# Designing a nanobody against a protein adenylyltransferase

The target, a protein adenylyltransferase: MEDMNKIIKILEEHMEELKKKYHVKELRLFGSFVRGEQRKKSDVDVLVEFEQPIGFFKFLELEEYLSKLLGIRVDLVSKKALKPRIGKHILKEAVRI

The starting nanobody, numbered sequentially along its chain: QVQLVESGGGLVQAGGSLRLSCAASGRTDDIYGMGWFRQAPGKEREFVAAIKWRRGIPYYADSVKGRFTISRDNAKNTVYLQMNSLKPEDTAVYYCAARERIYLDGRFKTSFYWGQGTQVTVSS

Folding the sequences together gives this model.
Amino acid sequence: MEDMNKIIKILEEHMEELKKKYHVKELRLFGSFVRGEQRKKSDVDVLVEFEQPIGFFKFLELEEYLSKLLGIRVDLVSKKALKPRIGKHILKEAVRI
Amino acid sequence: QVQLVESGGGLVQAGGSLRLSCAASGRTDDIYGMGWFRQAPGKEREFVAAIKWRRGIPYYADSVKGRFTISRDNAKNTVYLQMNSLKPEDTAVYYCAARERIYLDGRFKTSFYWGQGTQVTVSS
């Protein structure tokens, strides 16, 4: 919970830049950090929804930017890439930033 | 170093299918995902498809979505591109790419490795 709250605070502080530079509509956290099951080397799982398509290279750039920002490896997942079954599971646990 | 070897290219008639393979060898422990790019004569290299290792989520360029399928075999460090309903505009050299991400004590290094390419020619 302490790790998750720190991640949320950092992302909130940078949300204006994320919206402007990367066309981010919404970010959510999911996975081990949300469940309190994270380990020292766990990735931070981030679900992103975009206002408009940004291209694959820009998507990877965003993933790297978030990783540098948090100091933790980020696994960025596009909401549009999710299959319905997996997406339902992720959305049930996801925490909105 | 990571080495990438593509195979499966060739000549096929429009409407046909091909399956590309790309095997990664060498120092593969930190490969985070692999994918395919292509370059047609007189054009810039463009993204085709990619798949991440961790969750196996595929990503596609709009021009191939619904026709191409990327898949992986983690045990062999290999990705496949199943190309169906091929069109003459799919003619290109197809390059395999691998993305390496290394994070150590807050230090980040990302590298891309490229194969030498395999020719795909789709005749009308």

All structures and effects on binding described here are computed rather than measured.

## CDR2 contacts and the middle of CDR3

What happens when the swap I57G removes the binder side chain resting on target Val77? The model predicts a large loss and cannot place the nanobody reliably. Glycine probably costs both nonpolar contact and loop rigidity. The starting design remains the parent sequence, which is replaced only when a round improves on it.

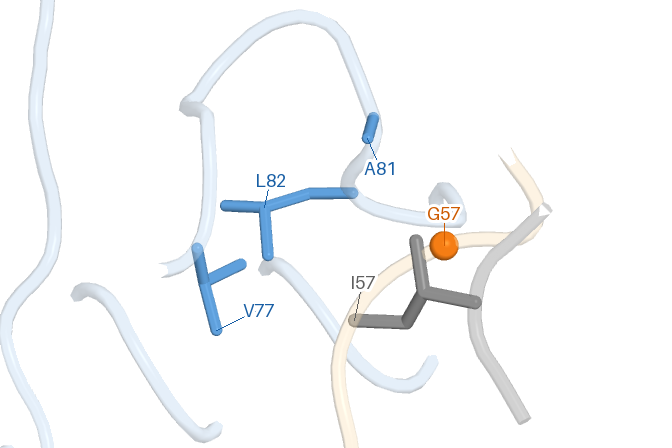
I57G near target Val77, Ala81 and Leu82, with the old side chain gray, the new one orange and target residues blue. Throughout, dashed lines are the polar contacts of just the one model drawn; the discussion ignores those that don't recur across predictions.

Does Y103F matter, given that binder Tyr103 has no lasting contact with the target? Predicted binding is essentially unchanged, and the swap is set aside. Phenylalanine only grazes target Gly71, and the missing hydroxyl seems dispensable here.

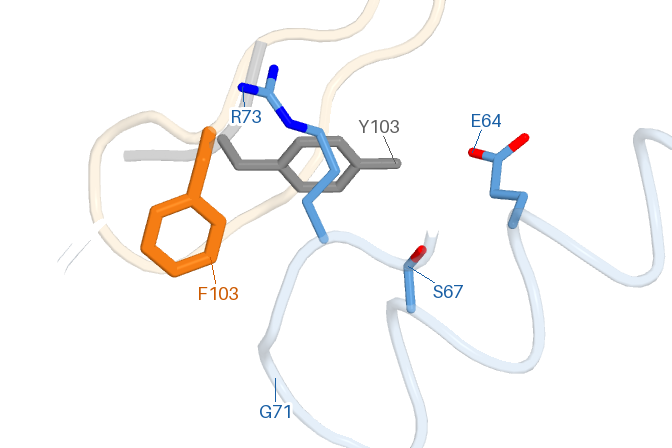
Y103F near target Ser67, Gly71 and Arg73.

Binder Arg55 lies against target Phe30 and forms salt bridges with Asp45 and Asp75, so what does R55M do? It performs about as well as the parent sequence in silico, and arginine stays. Methionine keeps the Phe30 contact without the bridges, suggesting that a long side chain suffices even without a charge.

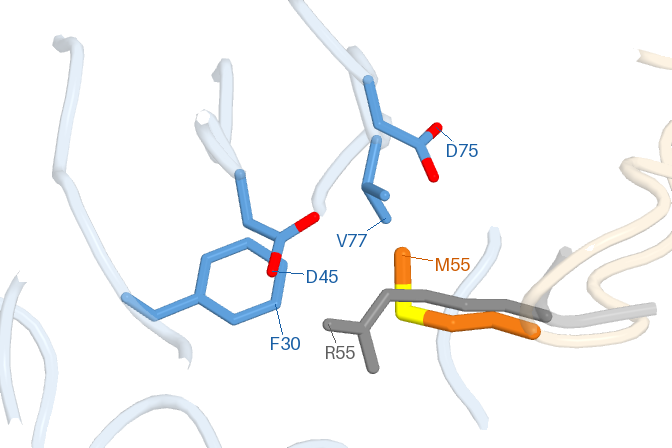
R55M beside target Phe30, Asp45 and Asp75.

How does Y59V fare, where binder Tyr59 nestles against target Phe56, Phe59 and Ala81 and hydrogen-bonds to the Ser78 backbone? It is predicted to impair binding severely. No dependable bound structure emerges, but valine is probably too short for this patch and has no hydroxyl to offer.

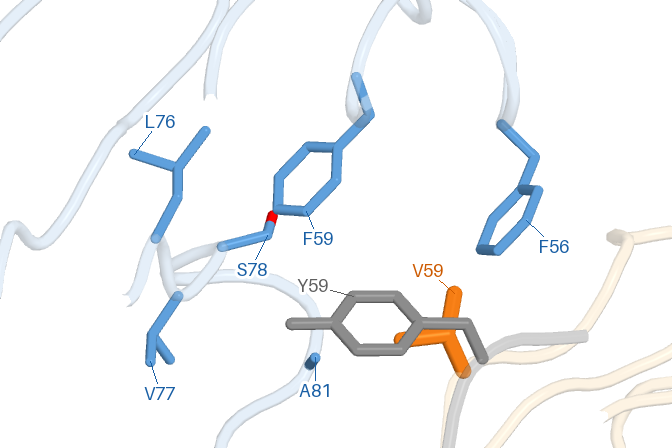
Y59V among target Phe56, Phe59, Ser78 and Ala81.

What if I57Q puts a polar side chain where the binder's isoleucine meets target Val77? The result is a predicted loss. Glutamine instead touches target Ala81 and hydrogen-bonds to its backbone. Together with the glycine result, this suggests a preference for branched, nonpolar bulk.

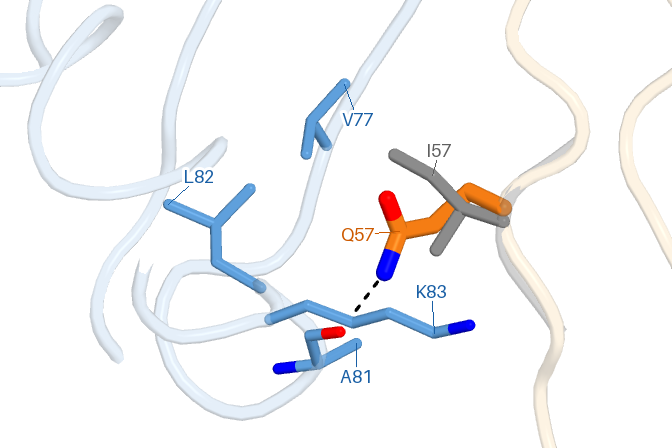
I57Q near target Val77 and Ala81.

What follows from Y103G, which removes the whole side chain of the unengaged binder Tyr103? The model sees little difference, so the parent sequence stands. Glycine finds no regular partner either. Elsewhere, binder Arg101 loses its bridges to target Glu63 and Glu64, while the binder's Ile102 backbone bonds to target Arg73 and its Phe112 reaches target Phe57. These shifts may offset one another.

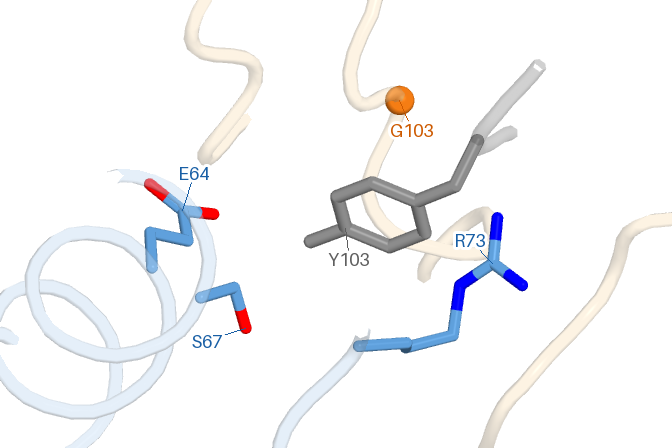
Y103G near target Glu64, Ser67 and Arg73.

How does Y59D play out, placing an acid where the binder's tyrosine meets target Phe56, Phe59, Ser78 and Ala81? It is predicted to destabilize the complex greatly, leaving the nanobody's placement uncertain. Burying a short, charged side chain against aromatic rings is likely to be costly.

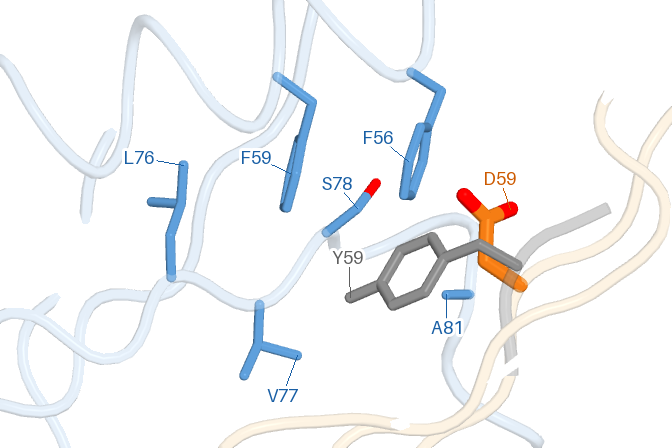
Y59D among target Phe56, Phe59, Ser78 and Ala81.

## Along the target helix

What does F108M change, where binder Phe108 leans on target Ser67 and Gly71 at the helix's end? Computed binding holds level, and the swap is not adopted. Methionine keeps Ser67 and trades Gly71 for Arg73, apparently an even exchange.

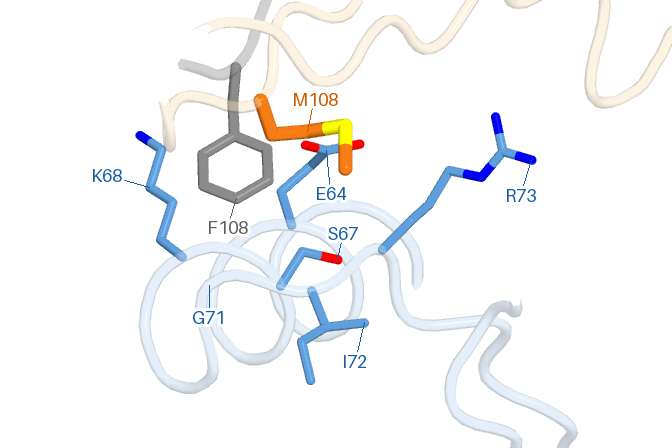
F108M beside target Ser67, Gly71 and Arg73.

Binder Phe112 sits against target Leu60, so what comes of adding a hydroxyl with F112Y? There is no appreciable predicted change, and phenylalanine stays. Tyrosine only brushes Leu60, though retaining an aromatic ring may be enough.

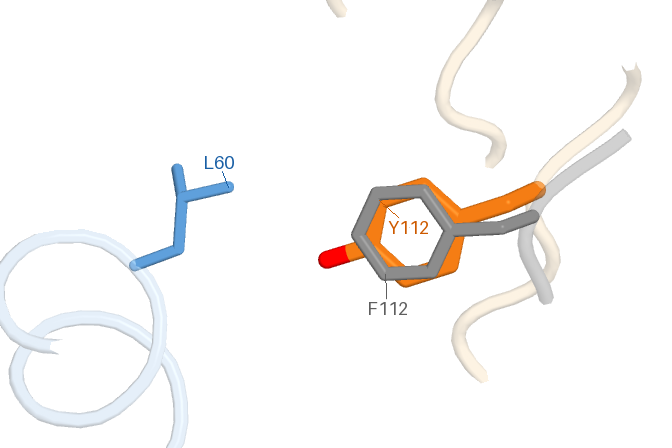
F112Y beside target Leu60.

What about reversing a charge with R101E, when binder Arg101 bridges to target Glu63 and Glu64, lies against Arg73, and hydrogen-bonds to Ser67 and the Val74 backbone? This variant underperforms in silico. Glutamate pairs with Arg73 but gives up the other partners, and binder Arg99 loses its bridge to Glu64. An acid probably fits poorly beside the helix's two glutamates.

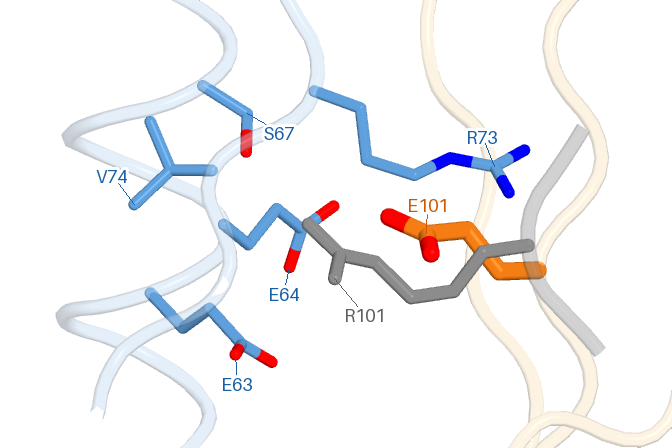
R101E among target Glu63, Glu64, Ser67 and Arg73.

What is the effect of K52Y, given that binder Lys52 pairs with target Glu63 and Asp75 and hydrogen-bonds to the Leu76 backbone? By the model, the nanobody is far less likely to bind. No trustworthy arrangement is found, plausibly because a bulky, neutral ring cannot replace a slender cation between two acids.

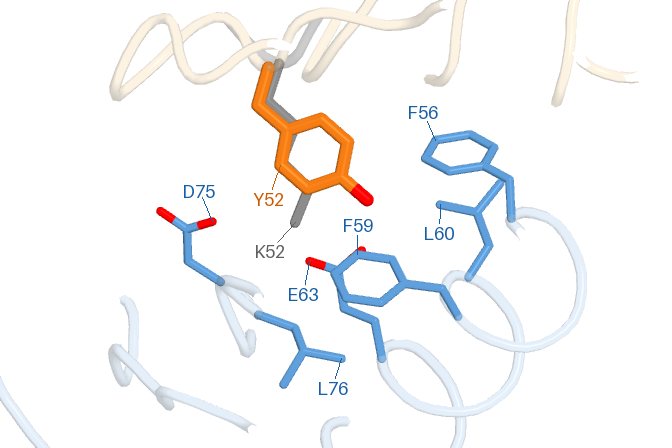
K52Y near target Glu63, Asp75 and Leu76.

How does F108I compare, setting a branched side chain where the binder's ring touches target Ser67 and Gly71? It is predicted to improve binding and joins the parent sequence. Isoleucine settles against target Ile72 and Arg73, binder Tyr103 gains a hydrogen bond to the Arg73 backbone, and binder Tyr32 presses against target Asp43. Since methionine made no difference, the compact shape may be what suits this loop.

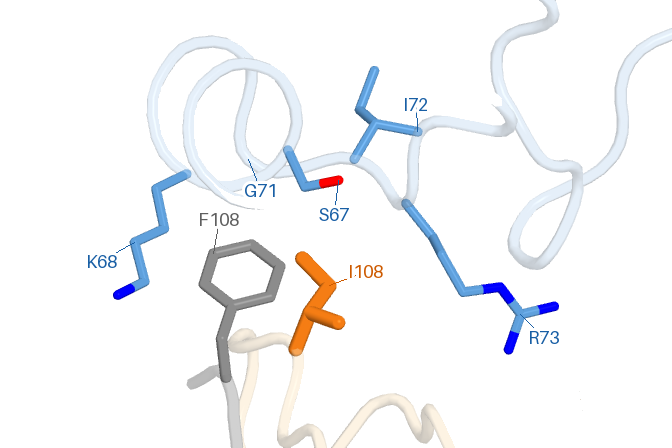
F108I near target Ser67, Gly71, Ile72 and Arg73.

## The target's strands and neighboring loops

Binder Arg54 now touches target Asp43 and bridges to Asp45 and Asp75, so how does R54Y do? It brings a large predicted loss. Tyrosine merely rests on Asp75, and binder Tyr32 loses its hold on Asp43 and Asp75. This acidic cluster appears to need a positive charge at binder position 54 much more than at 55.

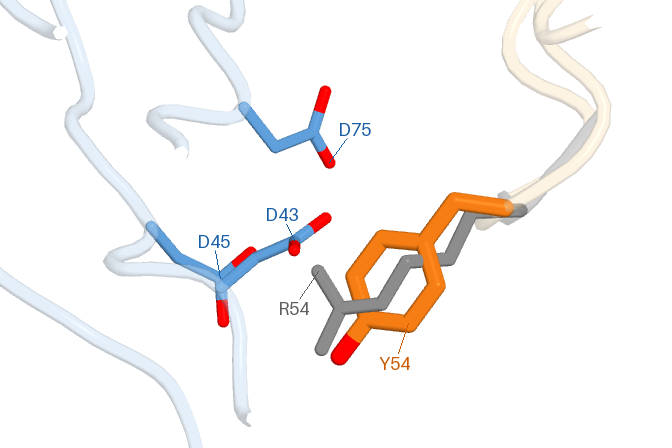
R54Y facing target Asp43, Asp45 and Asp75.

What happens with P58E, at a binder proline that only skims target Ala81? The swap is predicted to stabilize the complex and is carried forward alongside F108I. Glutamate forms a salt bridge with target Lys83, the likely source of the gain, although removing proline may also relax the backbone. Binder Ile57 loses its contact with target Val77, so that contact alone may not explain the earlier preference for isoleucine.

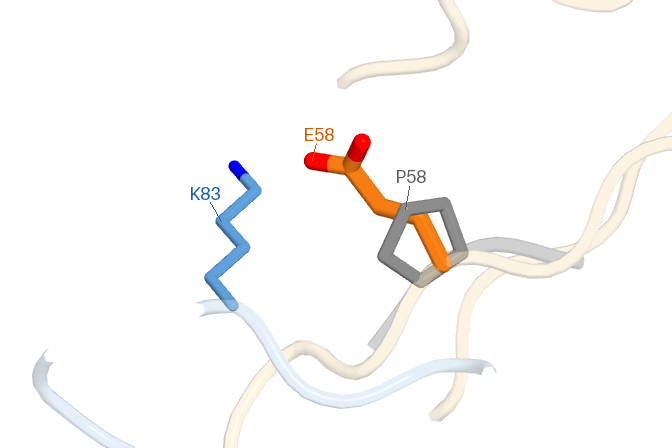
P58E beside target Lys83.

## The hydrophobic face and its polar surroundings

What does F112M do, exchanging the binder ring on target Leu60 for a flexible chain? It is predicted to impair binding. Methionine makes only glancing contact with target Phe57 and Leu60, while binder Tyr32 shifts from target Asp43 and Arg73 to Glu63. Tyrosine at 112 also touched Leu60 lightly yet was tolerated, so the ring may help by supporting the binder's own loop.

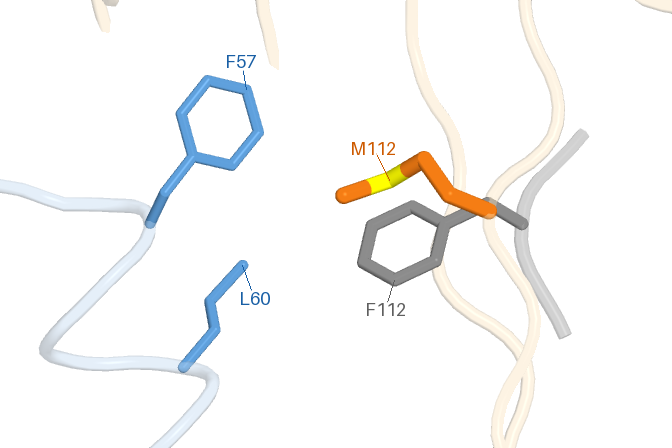
F112M near target Phe57 and Leu60.

What if Y59Q offers a neutral amide in place of the binder tyrosine contacting target Phe56, Phe59, Ser78 and Ala81? It underperforms the parent sequence by a wide margin in silico. Glutamine still reaches both phenylalanines but loses Ala81 and the bond to Ser78, and binder Tyr32 again leaves target Asp43 and Arg73. All three replacements point to a need for tyrosine's ring, its hydroxyl or both.

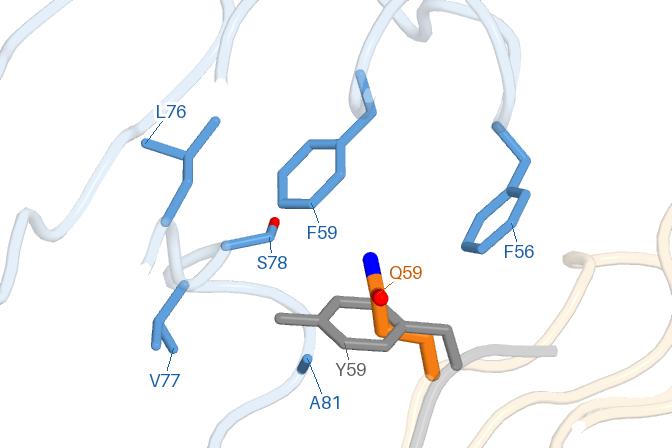
Y59Q among target Phe56, Phe59, Ser78 and Ala81.

Now that binder Tyr103 lies on target Arg73 and bonds to its backbone, does Y103L make a difference? Predicted binding stays about the same, and tyrosine is retained. Leucine scarcely reaches Arg73, and binder Ile108 loses target Ile72. Neither that contact nor the hydrogen bond therefore seems to account by itself for the gain from F108I.

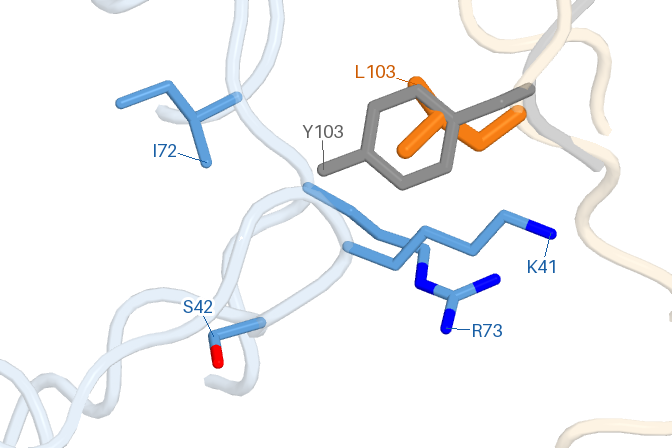
Y103L near target Ile72 and Arg73.

How does R99V fare, shortening a binder arginine that lies along target Leu60 and bridges to Glu63 and Glu64? The predicted loss is large. Valine preserves the Leu60 contact but neither bridge, and binder Tyr32 moves from target Asp43 and Arg73 toward Glu63. Nonpolar contact alone is apparently insufficient here.

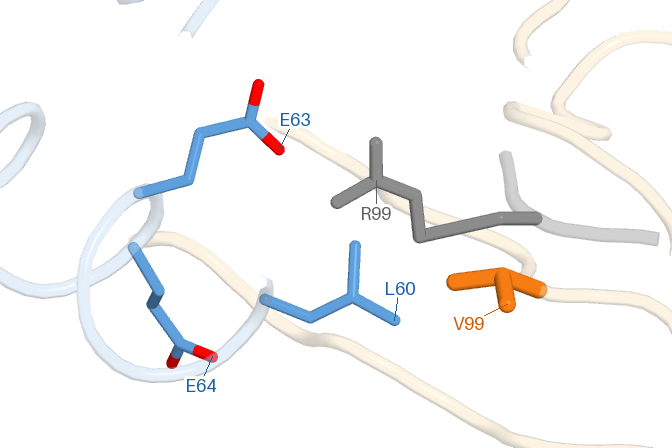
R99V beside target Leu60, Glu63 and Glu64.

## The whole interface

The best design combines F108I and P58E. It far outperforms the starting nanobody in silico, and its interface is modelled with confidence.

Its sequence: QVQLVESGGGLVQAGGSLRLSCAASGRTDDIYGMGWFRQAPGKEREFVAAIKWRRGIEYYADSVKGRFTISRDNAKNTVYLQMNSLKPEDTAVYYCAARERIYLDGRIKTSFYWGQGTQVTVSS

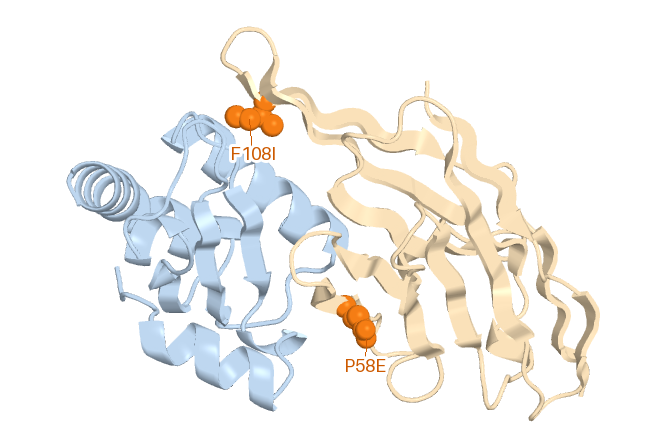
The final complex, with the target pale blue, the binder pale orange and the side chains from F108I and P58E as orange spheres.

The predictions favor positive side chains facing the target's acids: binder Lys52 between Glu63 and Asp75, Arg54 at the aspartate cluster, and Arg99 and Arg101 against Glu63 and Glu64. On the target's hydrophobic face, they favor binder Tyr59 against Phe56 and Phe59, and an aromatic residue at 112 near Leu60.

Around this core, the model prefers isoleucine at binder positions 57 and 108, and glutamate at 58 within reach of target Lys83. Binder position 55 tolerates methionine, and 103 accepts side chains of very different sizes. The swaps to avoid, by these predictions, are those that remove or reverse the charge at binder positions 52, 54, 99 or 101, take the ring from 59 or 112, or put glycine or glutamine at 57.